Sequence variation in a minibinder against a phage head-tail joining protein

The target was the phage head-tail joining protein from Lactococcus.

Target sequence: MGLLLKEDIKIQRVGAINQFGDTLYEEPFVIDGVEIERFPLFLVDNGQRVKRQRAKVTIFSSKDYSKKNLLHARVTDEDCRIYFIIKVCPRKNDEDNIIRTEIILEEEGGGDDN

Starting binder sequence: SWRRMERRALRNARRALRNMEGEDDPLARRLKSFMRRFSFARFLRRVRAYSREQQRLLVEEIRRLARRFPGARAFLESLEAVVQEVLRQ

Predicted structure:
């Protein structure tokens, strides 16, 4: 896609769960030059309208990110917003070679008012 | 000055968003999203981190987008001015 509409993201894979049930994340790593499309998702939860922020991240790489243990990983964007990976979708060309990976993110639900 | 360039880019981003309200194709949506979250400091930092070749390619990309989306031309020309100033240094 190019150089203008690109961002960098930090990803922290799920590591361990401590004795209190908290998820401990691994050390962050950076993926440079991704495209991020942000969009609201409007849901009804217990009869109330709820707005959830999702994003689609596109990584332009031949790596198979579906094999990198990214499900549920914590992602931090350049504005310090926090998301969790809910889906990892590699995309292939006609020769069955991976040409990009699309990752669906959902923003942490507890940030409604802040 | 960088401050003048910043004010111009921010003003032009707001105008461009108004001009592009009816543009709904995927590339237009990405450009509008970029303009809504635009930060001059972040943009300048990213441009400075690019190589000279990447900076020249960025100018070409900006020019292509300005031709494709006339409603954002003033904003994109403001960004090109920033990249050209970095190239001059």
């Amino acid at each position: 896609m190019g150089l203008l509409l690109k961002e960098d993201i930090k990803i922290q894979r799920v590591g361990a769960i401590n004795q209190f049930g908290d998820t401990l994340y691994e050390e962050p790593f950076v993926i440079d030059g991704v495209e991020i499309e942000r969009f609201p998702l409007f849901l009804v939860d217990n009869g109330q309208r709820v707005k959830r922020q999702r994003a689609k991240v596109t990584i332009f790489s031949s790596k198979d990110y579906s094999k990198k243990n990214l499900l549920h990983a914590r992602v931090t964007d350049e504005d310090c917003r926090i998301y969790f990976i809910i889906k990892v979708c590699p995309r292939k060309n006609d020769e069955d070679n991976i040409i990009r990976t699309e990752i669906i993110l959902e923003e942490e639900g507890g940030g409604d008012d802040n | 000055s960088w401050r003048r360039m910043e004010r111009r880019a921010l003003r032009n981003a707001r105008r461009a968003l108004r001009n592009m309200e009816g543009e709904d194709d995927p590339l237009a949506r990405r450009l509008k999203s970029f303009m809504r979250r635009f930060s001059f400091a972040r943009f300048l930092r990213r441009v400075r981190a690019y190589s000279r070749e990447q900076q020249r390619l960025l100018v070409e990309e900006i020019r292509r987008l300005a031709r494709r989306f006339p409603g954002a031309r003033a904003f994109l020309e403001s960004l090109e001015a920033v990249v050209q100033e970095v190239l001059r240094q």

Binding was never measured, and all structures and outcomes described here are computational predictions.

The first variant, A49G with E61D, ranked higher than the starting design and became the incumbent. Binder position 49 had no steady target contact before or after. In helix 4, Asp61 kept the hydrogen bonds that glutamate had made to the backbone of target Leu3 and Leu4, but packed only against target Gly2. Binder Ile62, Leu65 and Leu79 gained contact with target Leu4, while binder Tyr50 left target Leu3. The shorter acid may have let Leu4 settle among hydrophobic side chains, although neither mutation was tested alone.

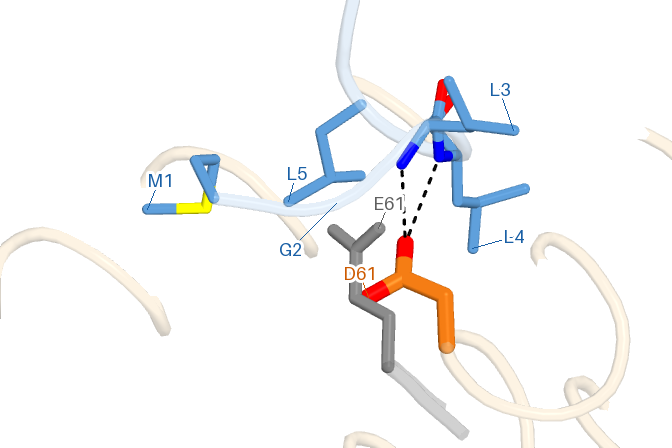
E61D beside target Met1 to Leu5, with the old side chain in gray, the new one in orange and target residues in blue. Dashes in these pictures mark polar contacts in a single prediction; the text counts only contacts that most of the models share.

F34K with Q54Y was predicted to boost binding greatly, and both were carried forward. The pose shifted. In helix 2, Phe34 had rested on target Leu4 and Leu5; Lys34 kept the Leu5 contact, hydrogen-bonded to the backbone of target Lys6 and formed a salt bridge with target Asp8. Gln54 had only grazed target Leu3, whereas Tyr54 lay against target Phe60 and Ile99 and hydrogen-bonded to target Arg100. A ring bearing a hydroxyl suits such a mixed surface, but the gain belonged to the pair.

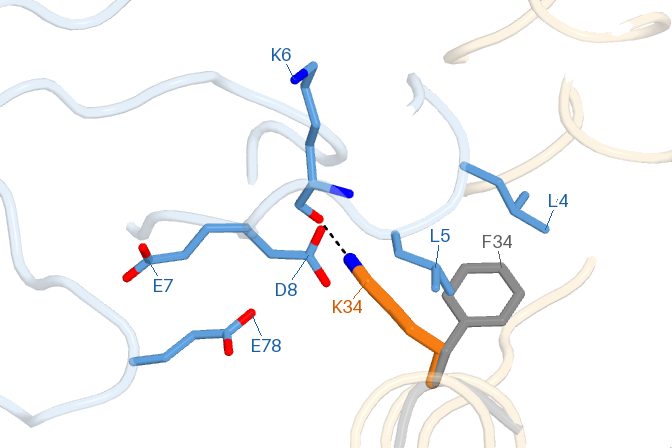
F34K near target Leu4, Leu5, Lys6 and Asp8, with the old binder superposed on the new pose.

Y54R with D61L ranked far lower than the incumbent, and the binder could not be placed reliably. Arginine would bring a positive charge toward target Arg100, and a leucine side chain cannot accept hydrogen bonds from the backbone of target Leu3 and Leu4. Either change could have been responsible.

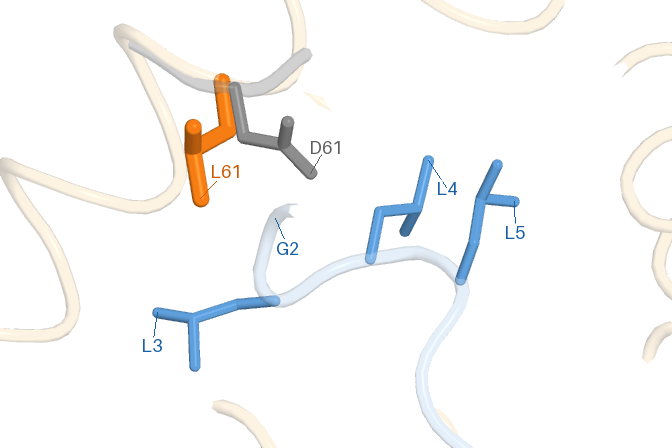
D61L near target Gly2 to Leu5, with the variant overlaid on the earlier pose.

The single mutation R46Y, in helix 3, was inferior by the score. Like arginine, Tyr46 hydrogen-bonded to the backbone of target Leu3 and touched target Asp32. It also reached target Gly33, and binder Arg42 gained a salt bridge with target Asp8. These contacts did not explain the decline, which may have reflected the loss of positive charge beside the acidic Asp32.

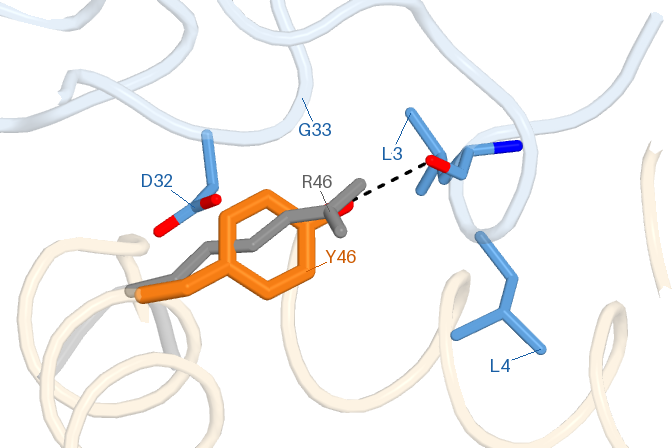
R46Y with target Leu3, Leu4, Asp32 and Gly33.

R7E left the ranking essentially unchanged and was not retained. Neither side chain at this helix 1 position made steady contact with the target, which probably explains why a charge reversal was tolerated.

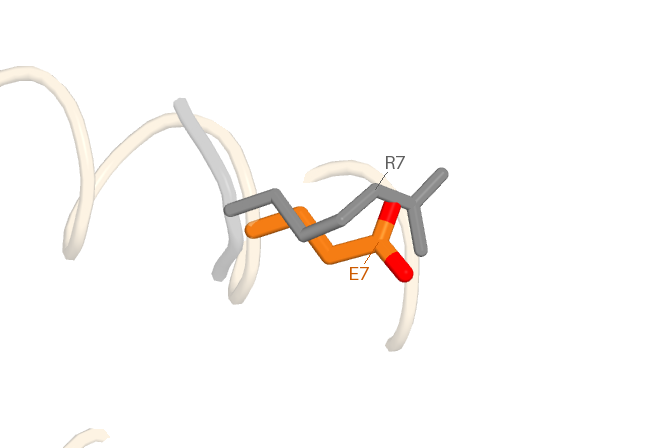
R7E, with no target residue near enough to be drawn.

L31W with G49T also ranked level with the incumbent, which was kept. Trp31 extended the leucine's contact with target Leu5 to target Leu4. Thr49 preserved the main-chain hydrogen bond that Gly49 by then made with target Ser62, and packed against target Ser61. Other changes may have offset the added packing, since binder Arg30 and Asp61 lost their hydrogen bonds to the backbone of target Lys6 and Leu4, respectively.

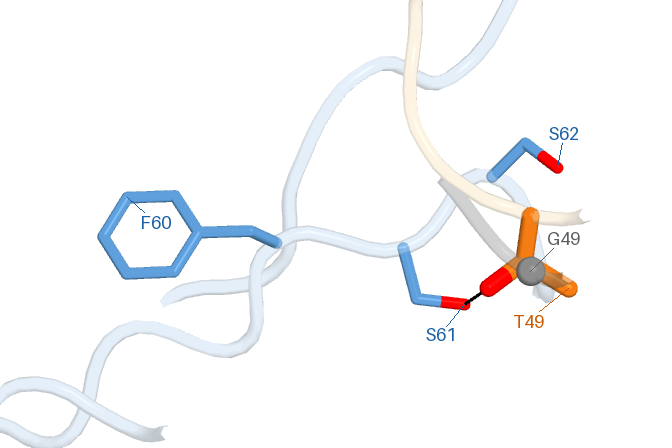
G49T beside target Phe60, Ser61 and Ser62.

With R30D and D61K, the modelled interaction became much weaker, and no dependable arrangement of the complex emerged. Binder Arg30, in helix 2, had lain against target Leu5, hydrogen-bonded to the backbone of target Leu5 and Lys6, and paired with target Glu78. Aspartate would probably repel that glutamate, while Lys61 would offer a hydrogen-bond donor where the target backbone had met an acceptor.

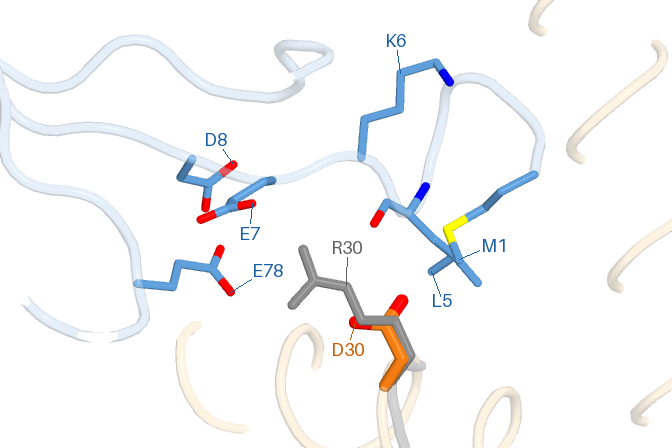
R30D near target Leu5, Lys6 and Glu78, with the variant overlaid on the earlier pose.

K34Y made no appreciable difference to the score and was not adopted. Tyr34 gave up the lysine's bonds to target Lys6 and Asp8 but covered target Leu4 as well as Leu5, and binder Phe43 and Arg46 also gained contact with Leu4. Position 34 thus appeared able to trade polar contacts for hydrophobic ones.

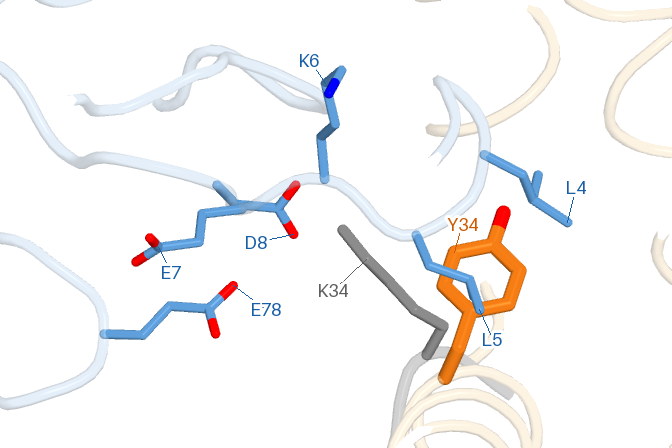
K34Y among target Leu4, Leu5, Lys6 and Asp8.

The variant carrying Y54S and L58F was expected to be a far weaker binder. Its position on the target was uncertain, so the cause could only be inferred. Serine is too small to replace the tyrosine ring against target Phe60 and Ile99, and phenylalanine may have crowded the space where binder Leu58 met target Leu3 and Leu4.

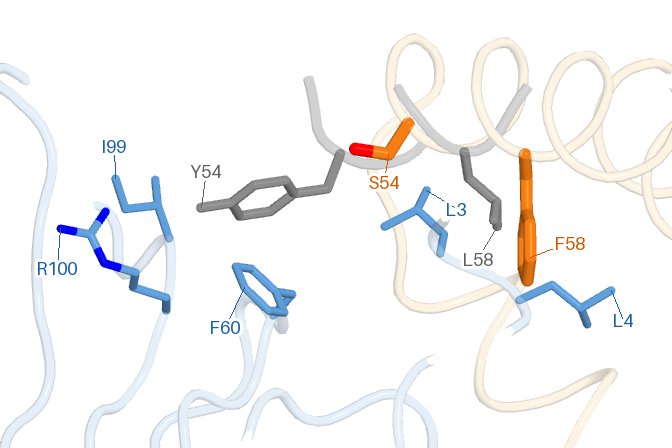
Y54S and L58F with target Leu3, Leu4, Phe60, Ile99 and Arg100.

R30L with Y50H was predicted to diminish binding. In a shifted pose, Leu30 lay against target Glu35 and Glu37, with none of the arginine's polar bonds, and His50 lacked the contact that Tyr50 had made with target Phe60. Binder Lys34 lost its bonds to target Lys6 and Asp8, and binder Arg37 approached the like-charged target Arg38. A new salt bridge from binder Arg29 to target Glu37 apparently did not compensate.

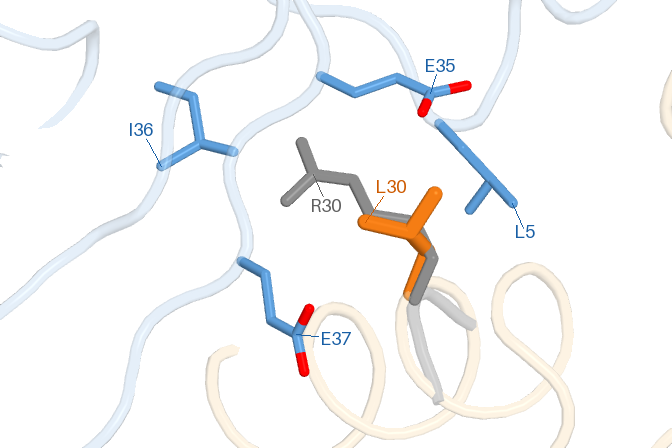
R30L near target Leu5, Glu35, Ile36 and Glu37, with the old binder superposed on the new pose.

R30Y with L58M was markedly inferior by the score and yielded no trustworthy binding geometry. Tyrosine could not reproduce the salt bridge from binder Arg30 to target Glu78, and the flexible methionine may have fitted target Leu3 and Leu4 less well than leucine. The two effects could not be separated.

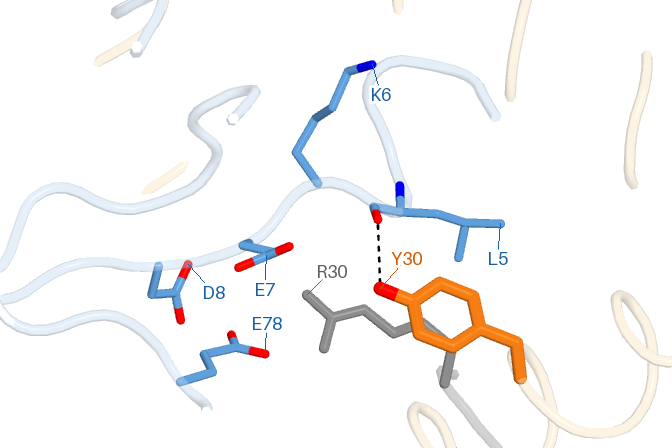
R30Y with target Leu5 to Asp8 and Glu78.

R46F ranked lower than the incumbent. Phe46 touched target Asp32 and Gly33 but lacked the arginine's hydrogen bond to the backbone of target Leu3, and binder Arg42 replaced Arg37 in pairing with target Asp8. Since tyrosine had kept that hydrogen bond and also ranked lower, the missing charge was the likelier common cause.

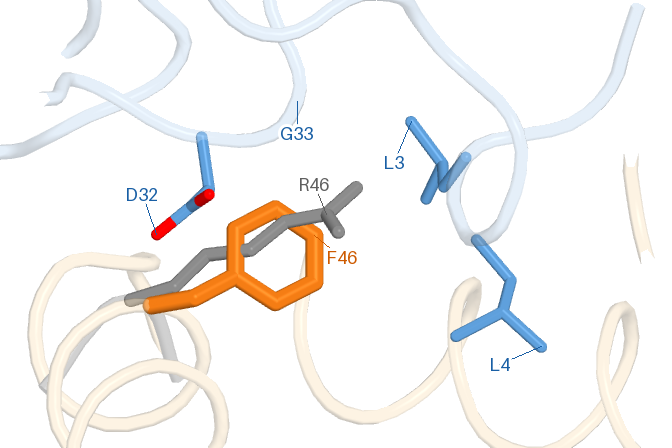
R46F beside target Leu3, Leu4, Asp32 and Gly33.

R30I with Y54W was predicted to diminish binding severely. The binder's placement was too uncertain for new contacts to be assigned. Isoleucine, being short, branched and nonpolar, could supply neither the arginine's hydrogen bonds to the backbone of target Leu5 and Lys6 nor its pairing with target Glu78. Tryptophan kept an aromatic ring at binder position 54 but added bulk and lacked the hydroxyl suited to target Arg100. Either mutation, or both, may have unseated the binder.

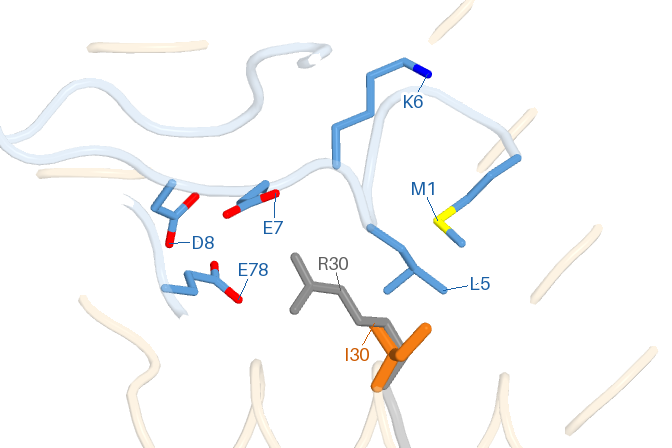
R30I near target Met1, Leu5, Lys6 and Glu78, with the variant overlaid on the earlier pose.

With Y50M, in the loop between helices 3 and 4, the modelled interaction became stronger, and this variant became the incumbent. Met50 packed against target Phe60, as tyrosine had. Elsewhere, binder Ser51 reached target Ile99, binder Arg46 reached target Gly33, and binder Arg42 exchanged packing against target Val30 and Asp32 for a salt bridge with target Asp8. A slimmer, flexible hydrophobic side chain may have let the loop sit more favorably, despite some loss of hydrogen bonding between binder Gly49 and target Ser62.

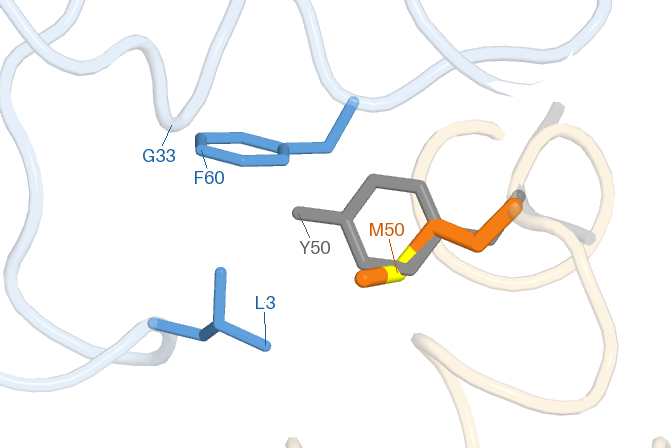
Y50M with target Leu3, Gly33 and Phe60.

G49S with Y54E ranked far lower than the new incumbent, and no credible pose was obtained. Binder Tyr54 had covered target Phe60, Ile99 and Arg100. Glutamate might in principle pair with that arginine, but it would remove the ring and set a charge against two hydrophobic side chains. Serine may also have disturbed the main-chain hydrogen bond from binder Gly49 to target Ser62, although threonine had earlier preserved it. Position 54 was therefore the more plausible source of the loss, though it was not varied alone.

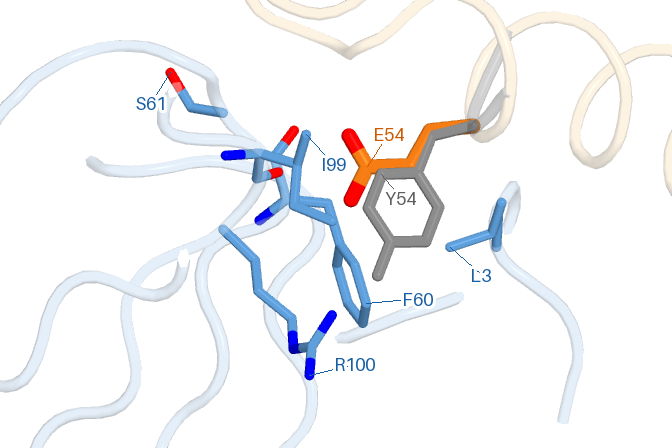
Y54E near target Phe60, Ile99 and Arg100, with the variant overlaid on the earlier pose.

The variant with K34E and R46M was expected to be a much weaker binder. Glu34 still touched target Leu5 but lost the lysine's hydrogen bond to the backbone of target Lys6 and its salt bridge with target Asp8. Met46 remained against target Asp32 and Gly33 without bonding to target Leu3. Binder Arg30 also let go of target Lys6 and Glu78. Removing two positive charges and adding a negative one probably suited this acidic surface poorly, and new contacts, including a salt bridge from binder Arg45 to target Asp32, did not make up the difference.

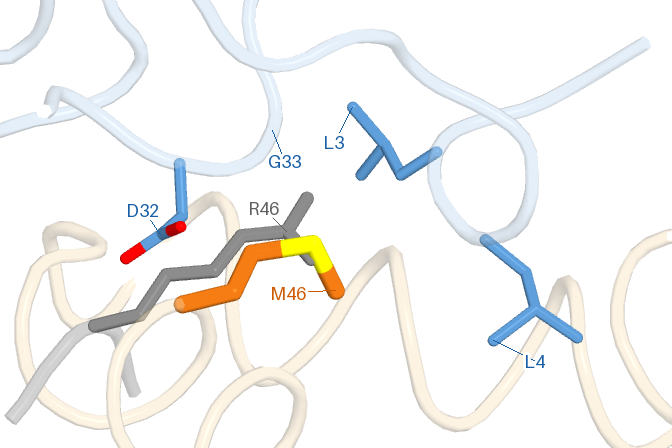
R46M beside target Leu3, Leu4, Asp32 and Gly33.

L27E with R48K was comparable to the incumbent by the score and was not carried forward. In helix 2, Glu27 lay against target Leu5 as leucine had, presumably through the nonpolar stem of its side chain. Binder position 48, in helix 3, kept its positive charge and made no lasting contact with the target in either form.

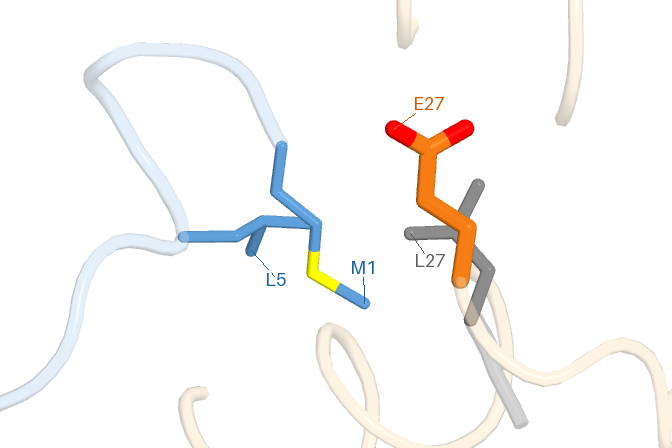
L27E with target Met1 and Leu5.

With R30E and R46L, the modelled interaction became far weaker. Binder Arg30 had packed against target Met1 and Leu5, bonded to the target backbone and paired with target Glu78, whereas Glu30 only brushed Leu5. Leu46 scarcely reached target Asp32 and Gly33 and made no hydrogen bond to target Leu3. Packing was also lost between binder Tyr54 and target Arg100, and between binder Ile62 and target Leu4. The length and charge of the two arginines may together have helped to hold the wider interface in place.

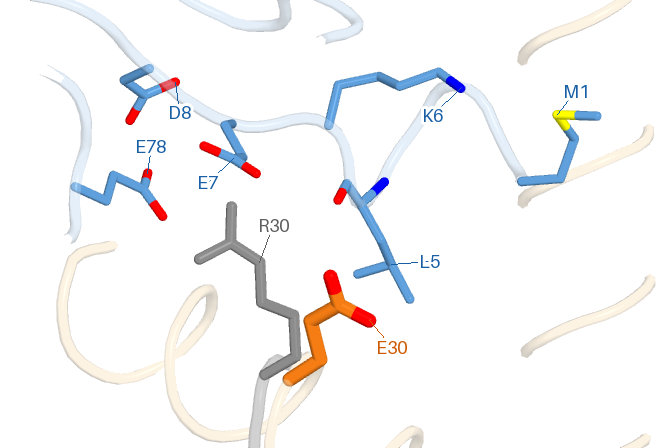
R30E among target Met1, Leu5 to Asp8 and Glu78.

Y54W with D61Q was greatly inferior by the score. Trp54 rested on target Leu3 and Phe60, giving up the tyrosine's contacts with target Ile99 and Arg100. Gln61 still touched target Gly2 and hydrogen-bonded to the backbone of target Leu3, but no longer to that of Leu4. Binder Ser51 and Ile62 also left target Ile99 and Leu4, respectively. Although both replacements resembled the original residues, the result suggested that at least one of these positions required a closer match in shape and hydrogen bonding.

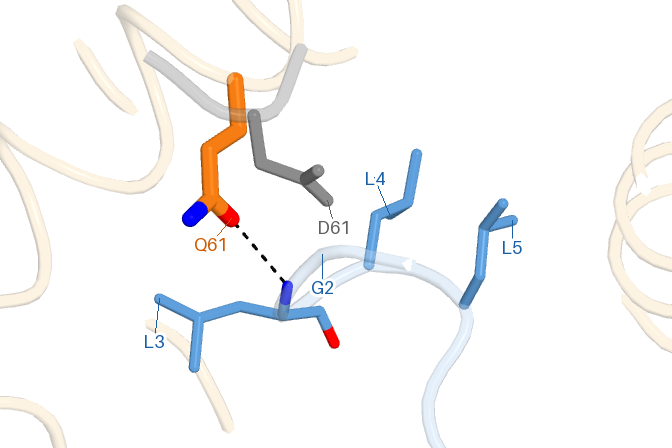
D61Q beside target Gly2 to Leu5.

The best design overall was the incumbent established by Y50M, which carried F34K, A49G, Y50M, Q54Y and E61D. It ranked far higher than the starting design, and its interface was predicted with confidence.

Final binder sequence: SWRRMERRALRNARRALRNMEGEDDPLARRLKSKMRRFSFARFLRRVRGMSREYQRLLVEDIRRLARRFPGARAFLESLEAVVQEVLRQ

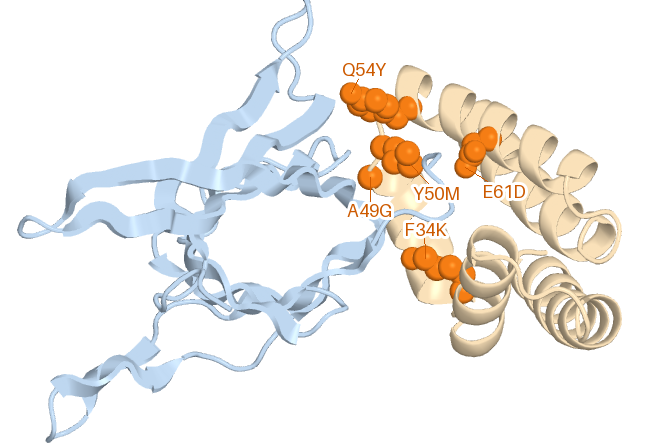
The final complex, with the target in pale blue, the binder in pale orange and the side chains that differ from the start as orange spheres.

Taken together, the predictions favored a binder that held the target's N-terminal segment by both its side chains and its backbone. Binder Leu31, Leu58, Ile62, Leu65 and Leu79 supplied a hydrophobic surface for target Leu3 to Leu5, while a short acid at binder position 61 accepted hydrogen bonds from the backbone of target Leu3 and Leu4. Around this center, long basic side chains were preferred, with binder Arg30, Lys34, Arg42 and Arg46 facing target Asp8, Asp32 and Glu78, although tyrosine served about equally well at position 34. At a second patch, formed by target Phe60, Ile99 and Arg100, the favored binder residues were methionine at position 50 and tyrosine at position 54, with the main chain of binder Gly49 bonding to target Ser62 nearby.

The predictions argued against acidic or neutral replacements for binder Arg30 and against uncharged side chains in place of Arg46. Every variant that replaced binder Tyr54, Leu58 or Asp61 ranked far lower, although these residues, like Arg30, were changed only in double mutants, so their individual importance remained an inference. Binder positions 7, 27, 31, 48 and 49 each tolerated a substitution and appeared to leave more room for variation.